The target is a DUF5780 domain-containing protein, and the sequence shown may be one domain of it. The binder is a minibinder of 86 residues, rich in β-strands. No binding has been measured for anything described here: the structures and the effects of every change are computed predictions.

Target sequence: MYPDLLSAVAKNNSAKEIKRIMIGFVAWDEAGNPVKLKANFDIHKDYYFSAESDELSMKPGDEYGRKNGLPLDAKVKVASFKAIVEQYEDVDGKIWDNPELREFNKVYVGKKLSEIENVDKYIYE

Starting design: MREVDFRRFDIRVERDGDGVRIRVRRRADNREYVYYHDRNPDGVDVRQLSPNILTVGLFDRDRIYVFIFHFEDDDVSASHISFRIR

The two are predicted to dock like this:
Amino acid sequence: MYPDLLSAVAKNNSAKEIKRIMIGFVAWDEAGNPVKLKANFDIHKDYYFSAESDELSMKPGDEYGRKNGLPLDAKVKVASFKAIVEQYEDVDGKIWDNPELREFNKVYVGKKLSEIENVDKYIYE
Amino acid sequence: MREVDFRRFDIRVERDGDGVRIRVRRRADNREYVYYHDRNPDGVDVRQLSPNILTVGLFDRDRIYVFIFHFEDDDVSASHISFRIR
Repeated sequence: MYPDLLSAVAKNNSAKEIKRIMIGFVAWDEAGNPVKLKANFDIHKDYYFSAESDELSMKPGDEYGRKNGLPLDAKVKVASFKAIVEQYEDVDGKIWDNPELREFNKVYVGKKLSEIENVDKYIYE
Repeated sequence: MREVDFRRFDIRVERDGDGVRIRVRRRADNREYVYYHDRNPDGVDVRQLSPNILTVGLFDRDRIYVFIFHFEDDDVSASHISFRIR
């Protein structure tokens, strides 16, 4: 059974309301091989897929994303995936960029699951 | 998991001034769920993602804005996400 939508729940652990969030996705098939992700409506595919949700009203402590995410092209079959918050913007327009994003990409993008060590270290929020 | 039942919901995508309005109307009581995109897109497409999930794609040059509708019994919830075509 393969998902049609890759959803990642983000929690606002800051003191400010968040109005915009950017999330990146990486995924693997049943054999642990990296999958090139392709959203429905899109013609491009890549091992790392970045998407944005704006006009949010995430007060401190709120969660978002349970029913949002990457709508997958029908031919893309994902057995497992990981997500990372790339960036968020609060209501004052201040931007937080995730300092772990570069390492996340280096560790996961285009890599087989069997080649990855300490897989849980690099997922925040 | 059931397919979206269009006998129970009327879904329309309409121009609304300088943007686009997506209307989801429950036929039983005419309750409306209204969602806005504040830019006129170059194109609009509708695609059923799964039995209970409908997506409306709004094409705006270098970005695709996707409204994701979840239909559960007699209710609907929506979110949206966007990404660069490059």

The modelled binder lays its later strands against one edge of the target. Its Ser82 pairs backbone to backbone with the target's Glu52, in the strand running from Phe49 to Ser53. Beside that strand, target loops supply Phe41, an exposed aromatic ring touched by binder residues Asp45, Arg47, Thr55, Phe59, Ile64 and Val66. Phe83 reaches Ala39, Asp42, Phe49 and Ala51. Charge frames the site: binder Arg63 pairs with target Glu52, and binder Glu72 with target Lys67. His70, Ser79 and His80 add hydrogen bonds around Lys67, Asn68 and Asp54.

## Trial 1: positions 63 and 64

What happens when arginine 63 changes to leucine and isoleucine 64 to aspartate? In the starting design, Arg63 forms a salt bridge with the target's Glu52, while Ile64 rests against Phe41 and Asp42.

Prediction: the variant binds more weakly, so the starting design remains the incumbent. Leu63 has no steady contact with the target, and Asp64 lies against Ala39 and Phe41. Thr55 also loses its hydrogen bond to Asn40. A likely reason is charge: one change removes a partner for Glu52, and the other adds a negative group near Asp42.

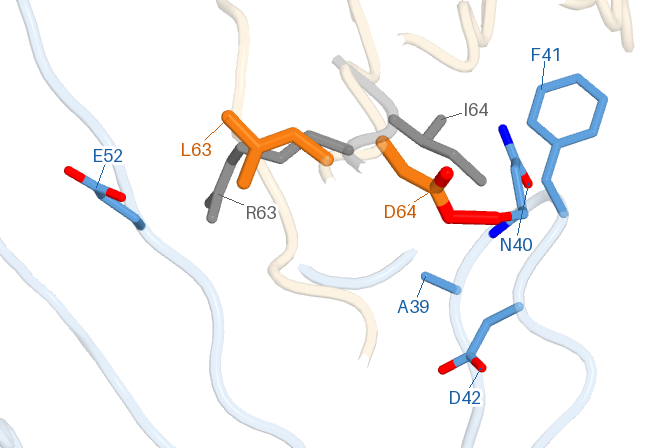
Arginine 63 to leucine and isoleucine 64 to aspartate, with the old side chains in gray, the new ones in orange and target residues including Phe41, Asp42 and Glu52 in blue. Dashes in these pictures mark polar contacts in a single prediction; the text follows the consensus of the predictions, so the two can differ.

## Trial 2: position 81

Does one carbon matter in the strand beside the target's edge? The change is isoleucine 81 to valine. Ile81 packs against the target's Ala51 and Gly69.

Prediction: the modelled interface improves, and valine 81 is carried forward in the new incumbent. Val81 keeps Ala51 but gives up Gly69. Nearby, Ile64 and Phe83 now reach Ile43, and the backbone of Arg84 bonds to Lys45, though both Ile64 and Phe83 leave Asp42. Perhaps the smaller side chain lets its neighbours settle more closely.

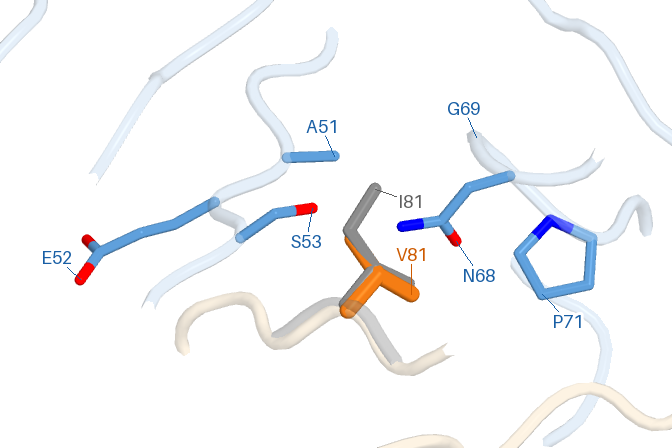
Isoleucine 81 to valine, near the target's Ala51, Asn68 and Gly69.

## Trial 3: positions 57, 59 and 86

Can longer side chains find more to hold at the edge of the site? This variant combines glycine 57 to arginine, phenylalanine 59 to methionine and arginine 86 to methionine. All three old residues make only light contact: Gly57 with Phe41, Phe59 with Phe41 and Ile43, and Arg86 with Lys45.

Prediction: binding becomes much weaker, and the incumbent stays. Arg57 does hydrogen-bond to the backbone of Ala39 and lies against Asn40 and Phe41, while Met59 packs on Phe41. Met86 finds no steady partner. Thr55, however, loses both its bond to Asn40 and its contact with Phe41. Arginine is far bulkier than glycine and may crowd that neighbour, but the three changes cannot be separated.

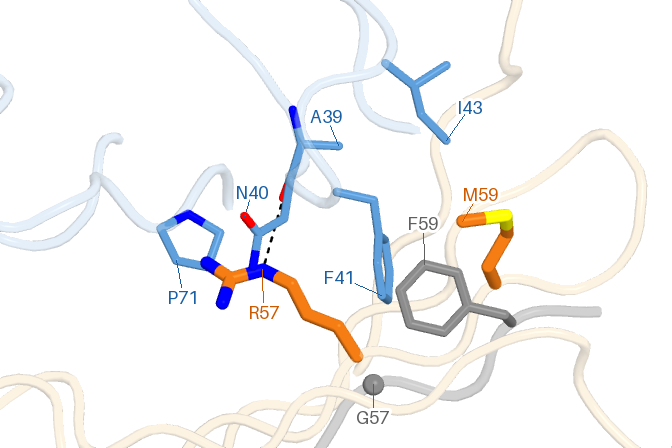
Glycine 57 to arginine and phenylalanine 59 to methionine, around the target's Ala39, Asn40 and Phe41.

## Trial 4: positions 45, 47 and 64

Would an oilier surface suit the ring of Phe41? Here aspartate 45 changes to leucine, arginine 47 to isoleucine and isoleucine 64 to leucine. All three old residues touch Phe41. Arg47 also bonds to the backbone of Asn40 and pairs with Asp42, and Ile64 also meets Ile43.

Prediction: the modelled interface deteriorates badly, leaving the incumbent in place. The model settles on no clear placement, so new contacts cannot be read. One plausible cost is the loss of arginine's positive charge opposite Asp42.

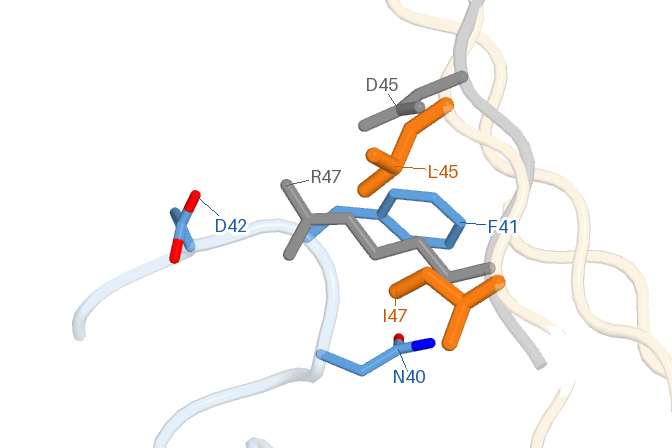
Arginine 47 to isoleucine and aspartate 45 to leucine, laid onto the earlier design's pose beside the target's Asn40, Phe41 and Asp42.

## Trial 5: position 83

Is there room for a larger aromatic ring at position 83? The single change is phenylalanine 83 to tryptophan. In the incumbent, Phe83 packs against Ala39, Ile43, Phe49, Ala51 and Pro71.

Prediction: affinity is about level with the incumbent, which is kept. Trp83 holds Ala39, Phe49 and Pro71, and gains both packing and a hydrogen bond with Asp42. It gives up Ile43 and Ala51, and the backbone bond from Arg84 to Lys45 disappears. The gains and losses may roughly cancel.

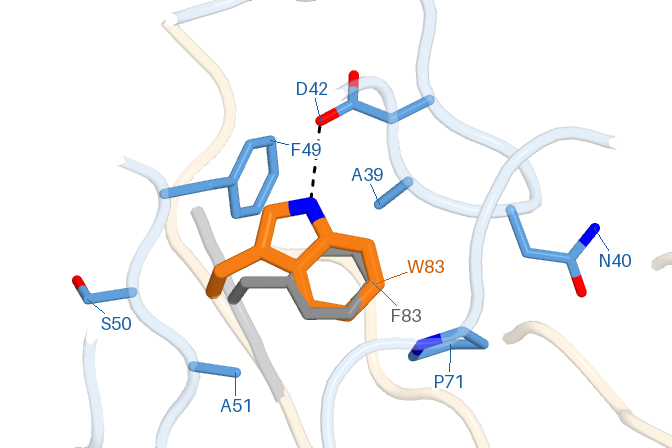
Phenylalanine 83 to tryptophan, among the target's Ala39, Asp42, Phe49 and Pro71.

## Trial 6: positions 45, 56 and 68

How do two large rings and a new charge fare together? Aspartate 45 changes to tryptophan, valine 56 to glutamate and isoleucine 68 to tryptophan. Asp45 packs on Phe41, and Val56 only grazes it. Ile68 makes light contact with Leu5, Lys67, Asn68, Gly69 and Pro71.

Prediction: this variant binds far more weakly, and the incumbent is unchanged. No reliable arrangement emerges from the model. Tryptophan is much larger than either residue it replaces, so crowding is one possible cause, but the trial does not isolate it.

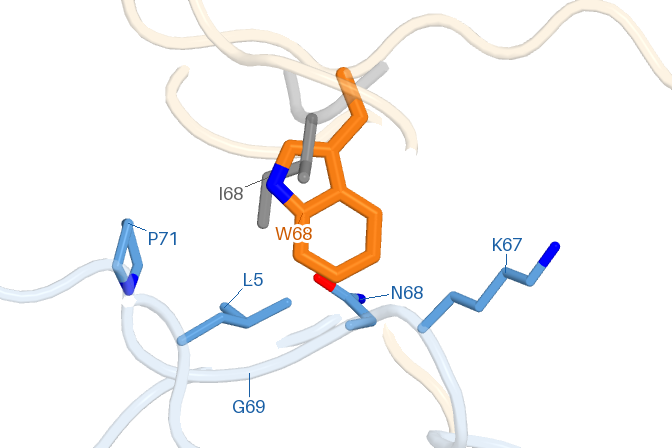
Isoleucine 68 to tryptophan, laid onto the earlier design's pose near the target's Leu5, Lys67 and Pro71.

## Trial 7: position 83 again

What does a single hydroxyl do to the ring at position 83? Phenylalanine 83 changes to tyrosine. The incumbent's Phe83 still touches Ala39, Ile43, Phe49, Ala51 and Pro71.

Prediction: a large loss of binding strength, so phenylalanine stays. Tyr83 keeps Ala39, Phe49 and Ala51, meets Leu70 and hydrogen-bonds to the backbone of Gly69. It loses Ile43 and Pro71. The likely problem is polarity, since the hydroxyl enters largely nonpolar surroundings and its new bond does not appear to compensate.

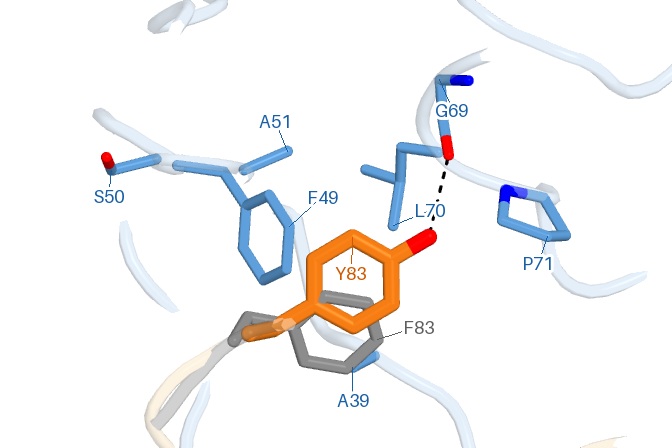
Phenylalanine 83 to tyrosine, near the target's Ala39, Phe49, Gly69 and Leu70.

## Trial 8: positions 50, 55 and 70

Can longer polar side chains replace shorter ones across three strands? Serine 50 changes to glutamate, threonine 55 to glutamine and histidine 70 to arginine. Ser50 packs on Asp4. Thr55 bonds to Asn40 and touches Phe41, while His70 packs on Lys67 and bonds to its backbone.

Prediction: the modelled interface is much worse, and none of these changes is kept. The pose is too uncertain to show what replaces the old contacts. Like charges are a reasonable suspect, with glutamate placed near Asp4 and arginine near Lys67.

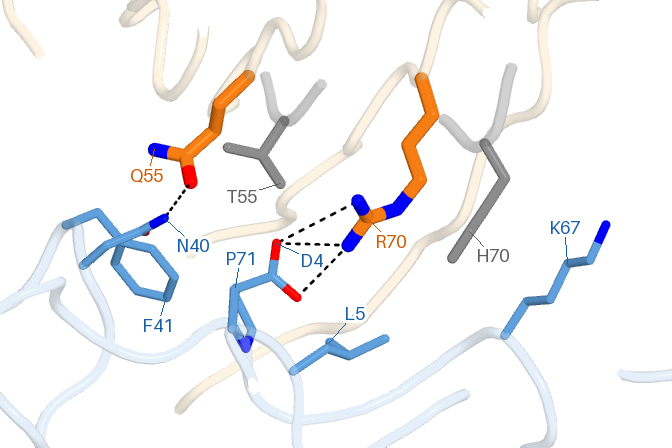
Threonine 55 to glutamine and histidine 70 to arginine, beside the target's Asn40, Phe41 and Lys67.

## Trial 9: positions 49, 72 and 83

Does tyrosine 83 behave differently in new company? It returns with leucine 49 to tyrosine and glutamate 72 to aspartate. In the incumbent, Leu49 packs on Asp4, Asn40 and Pro71, Glu72 pairs with Lys67, and Phe83 fills its usual nonpolar site.

Prediction: binding is weaker again, and the incumbent holds. Tyr49 gains contacts with Pro3 and Leu5 and a bond to the backbone of Leu72. Asp72 only grazes Lys67, and Tyr83 now bonds to the backbone of Asn40. Thr55 loses Asn40 and Phe41. Aspartate's shorter reach may explain the lost salt bridge, though not necessarily the whole result.

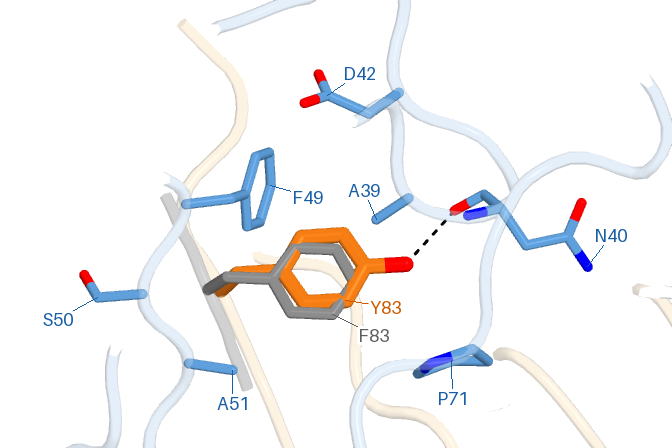
Phenylalanine 83 to tyrosine, near the target's Ala39, Asn40, Phe49 and Ala51.

## Trial 10: positions 34, 70 and 80

How much does the backbone at position 80 matter? Valine 34 changes to serine, histidine 70 to arginine and histidine 80 to proline. Val34 has no steady target contact. His70 holds Lys67, and His80 bonds through its backbone to Ser53 and Asn68 and through its side chain to Asp54.

Prediction: the variant binds much more weakly, so all three old residues remain. The model offers no dependable view of the new contacts. Proline's backbone has less capacity for hydrogen bonding, which could undercut position 80, but the other changes may contribute.

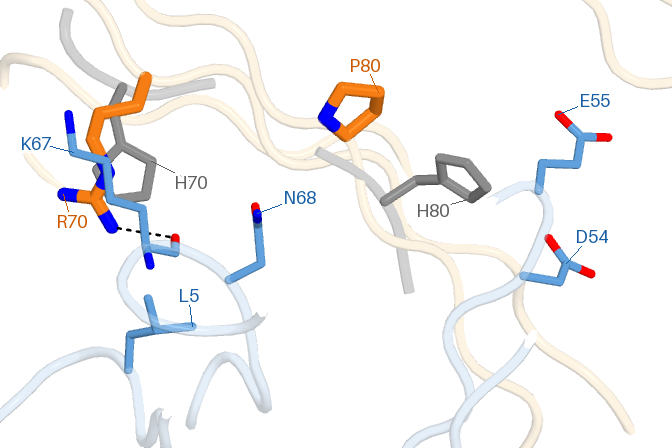
Histidine 80 to proline and histidine 70 to arginine, near the target's Ser53-side loop residues Asp54 and Glu55 and its Lys67 and Asn68.

## Trial 11: positions 55, 70 and 86

Can an aromatic ring stand in for threonine beside Phe41? Threonine 55 changes to phenylalanine, histidine 70 to glutamine and arginine 86 to leucine. Thr55 bonds to Asn40 and packs on Phe41, His70 holds Lys67, and Arg86 lightly touches Lys45.

Prediction: the interface deteriorates sharply, and the incumbent continues. Once more, the modelled placement is too unsure to interpret. Phenylalanine cannot replace threonine's side-chain hydrogen bond to Asn40, which may be part of the cost.

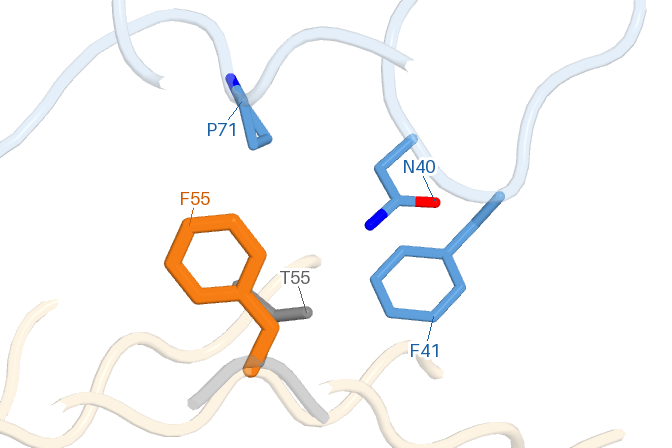
Threonine 55 to phenylalanine, beside the target's Asn40, Phe41 and Pro71.

## Trial 12: position 82

If a residue works through its backbone, is its side chain dispensable? Serine 82 changes to glycine. Ser82 forms the backbone-to-backbone bond with Glu52.

Prediction: much weaker binding, with serine retained. Gly82 keeps that very bond, yet Ile64 and Phe83 lose Ile43, and Arg84 loses its backbone bond to Lys45. Removing the small side chain may loosen the strand, but the contacts do not fully explain so large an effect.

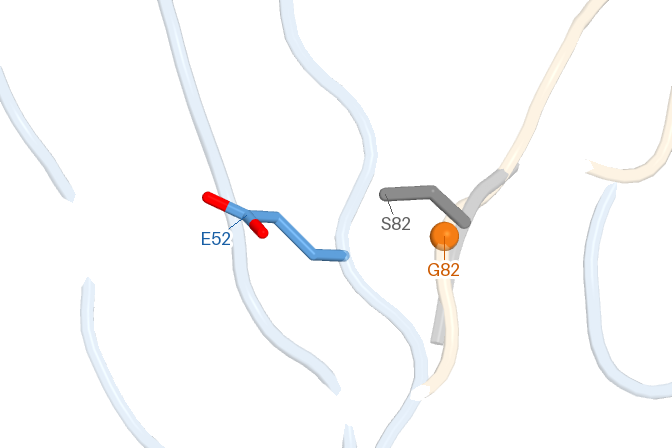
Serine 82 to glycine, opposite the target's Glu52.

## Trial 13: positions 47, 56 and 64

What if aromatic rings gather around Phe41? Arginine 47 changes to phenylalanine, valine 56 to tyrosine and isoleucine 64 to valine. Arg47 touches Phe41, pairs with Asp42 and bonds to the backbone of Asn40. Val56 grazes Phe41, and Ile64 packs on Phe41 and Ile43.

Prediction: a much poorer interface, so the incumbent survives. Phe47 packs on Phe41 but has neither polar link, while Tyr56 and Val64 make only slight contact with that ring. Losing arginine's charge and polarity probably hurts, though the variant does not isolate it.

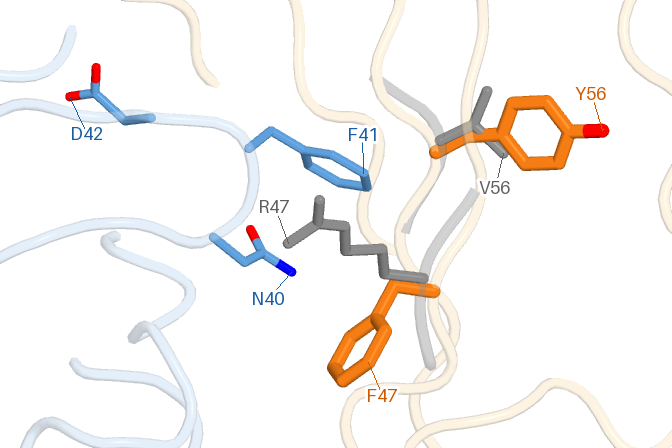
Arginine 47 to phenylalanine and valine 56 to tyrosine, around the target's Asn40, Phe41 and Asp42.

## Trial 14: positions 47, 66 and 68

Can this face accept a leucine, a tryptophan and a histidine at once? The changes are arginine 47 to leucine, valine 66 to tryptophan and isoleucine 68 to histidine. Arg47 has its links to Asn40, Phe41 and Asp42. Val66 packs on Phe41, and Ile68 lightly touches the surface from Leu5 to Pro71.

Prediction: binding falls steeply, and nothing is carried forward. The new contacts remain unresolved. Tryptophan's bulk and histidine's polarity may both suit this nonpolar patch poorly, but their shares are unknown.

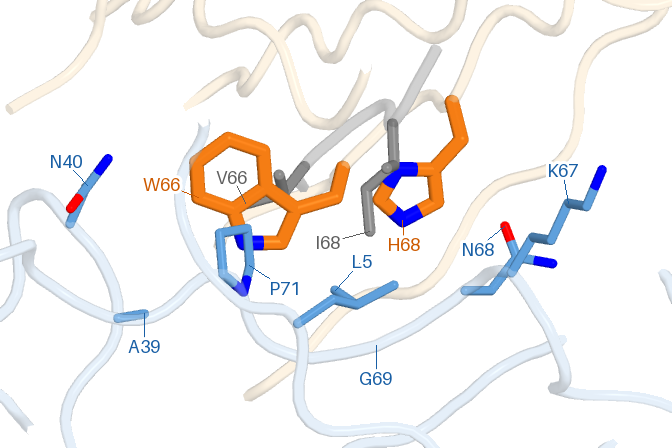
Isoleucine 68 to histidine and valine 66 to tryptophan, near the target's Leu5, Ala39, Lys67 and Pro71.

## Trial 15: positions 47, 72 and 80

What follows from redistributing charge across the site? Arginine 47 changes to glutamine, glutamate 72 to methionine and histidine 80 to arginine. Arg47 and Glu72 make salt bridges with Asp42 and Lys67. His80 bonds to Asp54, with backbone bonds to Ser53 and Asn68.

Prediction: the variant binds more tightly, and all three changes enter the new incumbent. Arg80 forms salt bridges with Asp54 and Glu55 and keeps the backbone bond to Asn68. Gln47 bonds to Asn40 and packs on Phe41, while Met72 barely meets Lys67. Elsewhere, Arg2 pairs with Asp4 and bonds to the backbone of Leu72. Arginine's positive charge suits the acidic pair at 54 and 55, a likely but unisolated benefit.

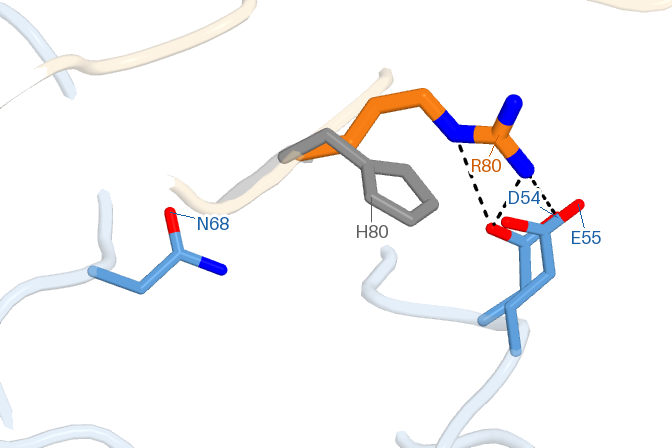
Histidine 80 to arginine, facing the target's Asp54, Glu55 and Asn68.

## Trial 16: positions 80 and 83

Will lysine serve as well as arginine, and histidine as well as phenylalanine? Arginine 80 changes to lysine and phenylalanine 83 to histidine. Arg80 holds Asp54 and Glu55, and Phe83 now packs on Ala39, Phe49 and Ala51.

Prediction: the modelled interface deteriorates greatly, and the incumbent keeps both residues. Lys80 pairs only with Glu55. His83 retains Ala39 and Phe49 and bonds to the backbone of Asn40, but leaves Ala51. Arg2 also loses its target contacts. Histidine's smaller, more polar ring may suit this nonpolar site less well.

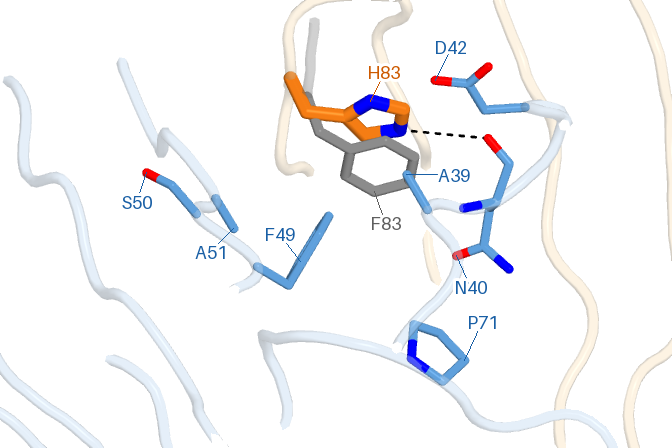
Phenylalanine 83 to histidine, near the target's Ala39, Asn40, Phe49 and Ala51.

## Trial 17: position 46

Does a residue that hardly meets the target tolerate a charge? Valine 46 changes to lysine. Val46 makes only a faint contact with Phe41.

Prediction: binding is far weaker, and valine stays. Lys46 touches Phe41 just as faintly, but Arg2 loses Asp4, Leu72 and Ala74, and binder Asp38 comes near the like-charged Glu55. Swapping a nonpolar residue for a charged one may disturb the binder itself; the direct contacts do not explain the drop.

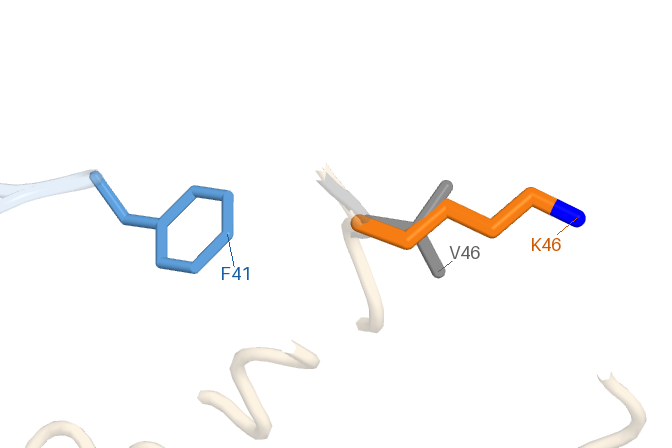
Valine 46 to lysine, near the target's Phe41.

## Trial 18: positions 79 and 83

How does tryptophan 83 fare in the updated background, alongside a new neighbour? Serine 79 changes to asparagine and phenylalanine 83 to tryptophan. Ser79 bonds to and packs on Asn68, and Phe83 touches Ala39, Phe49 and Ala51.

Prediction: the interface improves, and both changes are carried forward. Asn79 bonds to Tyr64 and to the backbone of Lys67 while still packing on Asn68. Trp83 keeps its predecessor's contacts, adds Pro71 and bonds to Asp42. Larger side chains with polar groups may explain the gain, but the pair cannot be credited separately.

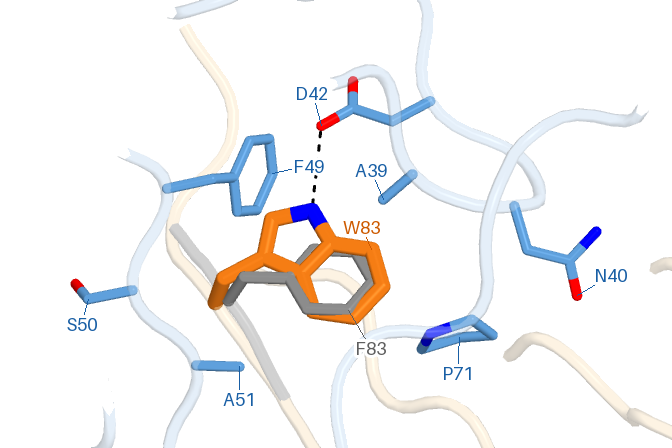
Phenylalanine 83 to tryptophan, among the target's Ala39, Asp42, Phe49 and Pro71.

## Trial 19: position 49

How much does leucine 49 contribute? It changes to alanine. Leu49 packs on Asp4 and Pro71.

Prediction: the variant binds much more weakly, so leucine remains. Ala49 barely reaches Asp4. Val81 picks up Gly69 and Pro71, but Arg2 loses its bond to the backbone of Leu72 and Trp83 loses Ala51. Alanine is probably too small to cover this patch.

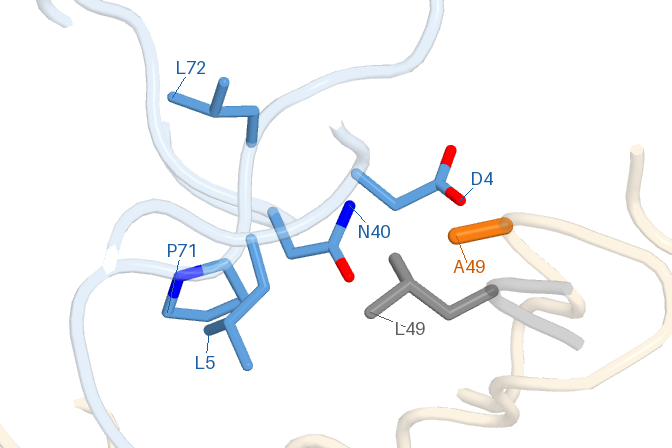
Leucine 49 to alanine, beside the target's Asp4, Leu5 and Pro71.

## The best design

The best design overall is the incumbent from Trial 18. It differs from the start by glutamine 47, methionine 72, asparagine 79, arginine 80, valine 81 and tryptophan 83, and is predicted to bind far more tightly.

Final design: MREVDFRRFDIRVERDGDGVRIRVRRRADNREYVYYHDRNPDGVDVQQLSPNILTVGLFDRDRIYVFIFHFMDDDVSANRVSWRIR

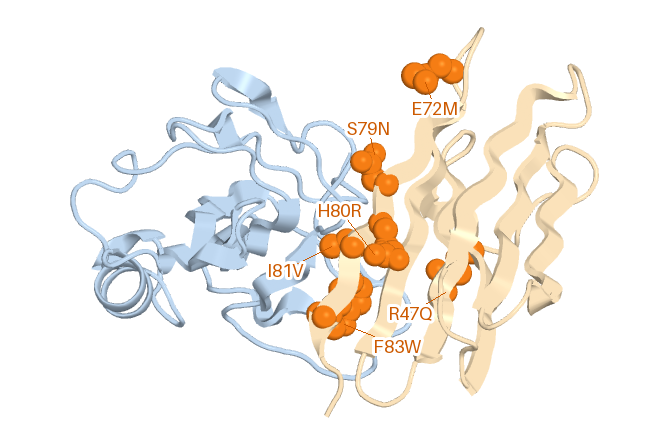
The whole final complex, with the target in pale blue, the binder in pale orange and the side chains that differ from the start as orange spheres.

## What this target wants from a binder

The predictions favor a binder that pairs with the target's edge strand, covers Phe41 and answers the acidic residues nearby. Position 83 is the clearest case. It wants a large aromatic side chain: phenylalanine and tryptophan both serve, while tyrosine alone is costly and histidine fails in combination. At position 49, leucine is favored over the much smaller alanine. Valine suits position 81, serine is worth keeping at 82, and a charge at 46 is best avoided even though that residue hardly meets the target.

Other lessons carry more doubt because changes came together. Position 80 appears to favor arginine, which can answer both Asp54 and Glu55; proline and lysine appear only in weaker combinations. At 47, glutamine belongs to a better variant, whereas isoleucine, leucine and phenylalanine belong to worse ones, so a side chain that can bond to Asn40 while covering Phe41 looks sensible. Asparagine at 79 is promising but never isolated.

The predictions also give reason to keep Arg63 opposite Glu52, Thr55 beside Asn40 and Phe41, and His70 at Lys67, since every variant altering them is weaker, always with other changes present. The same caution covers the nonpolar residues at 64, 66 and 68. Overall, the predictions favor nonpolar cover for Phe41 and Pro71, positive charge toward Asp54 and Glu55, and no added negative charge near Asp4 or Asp42.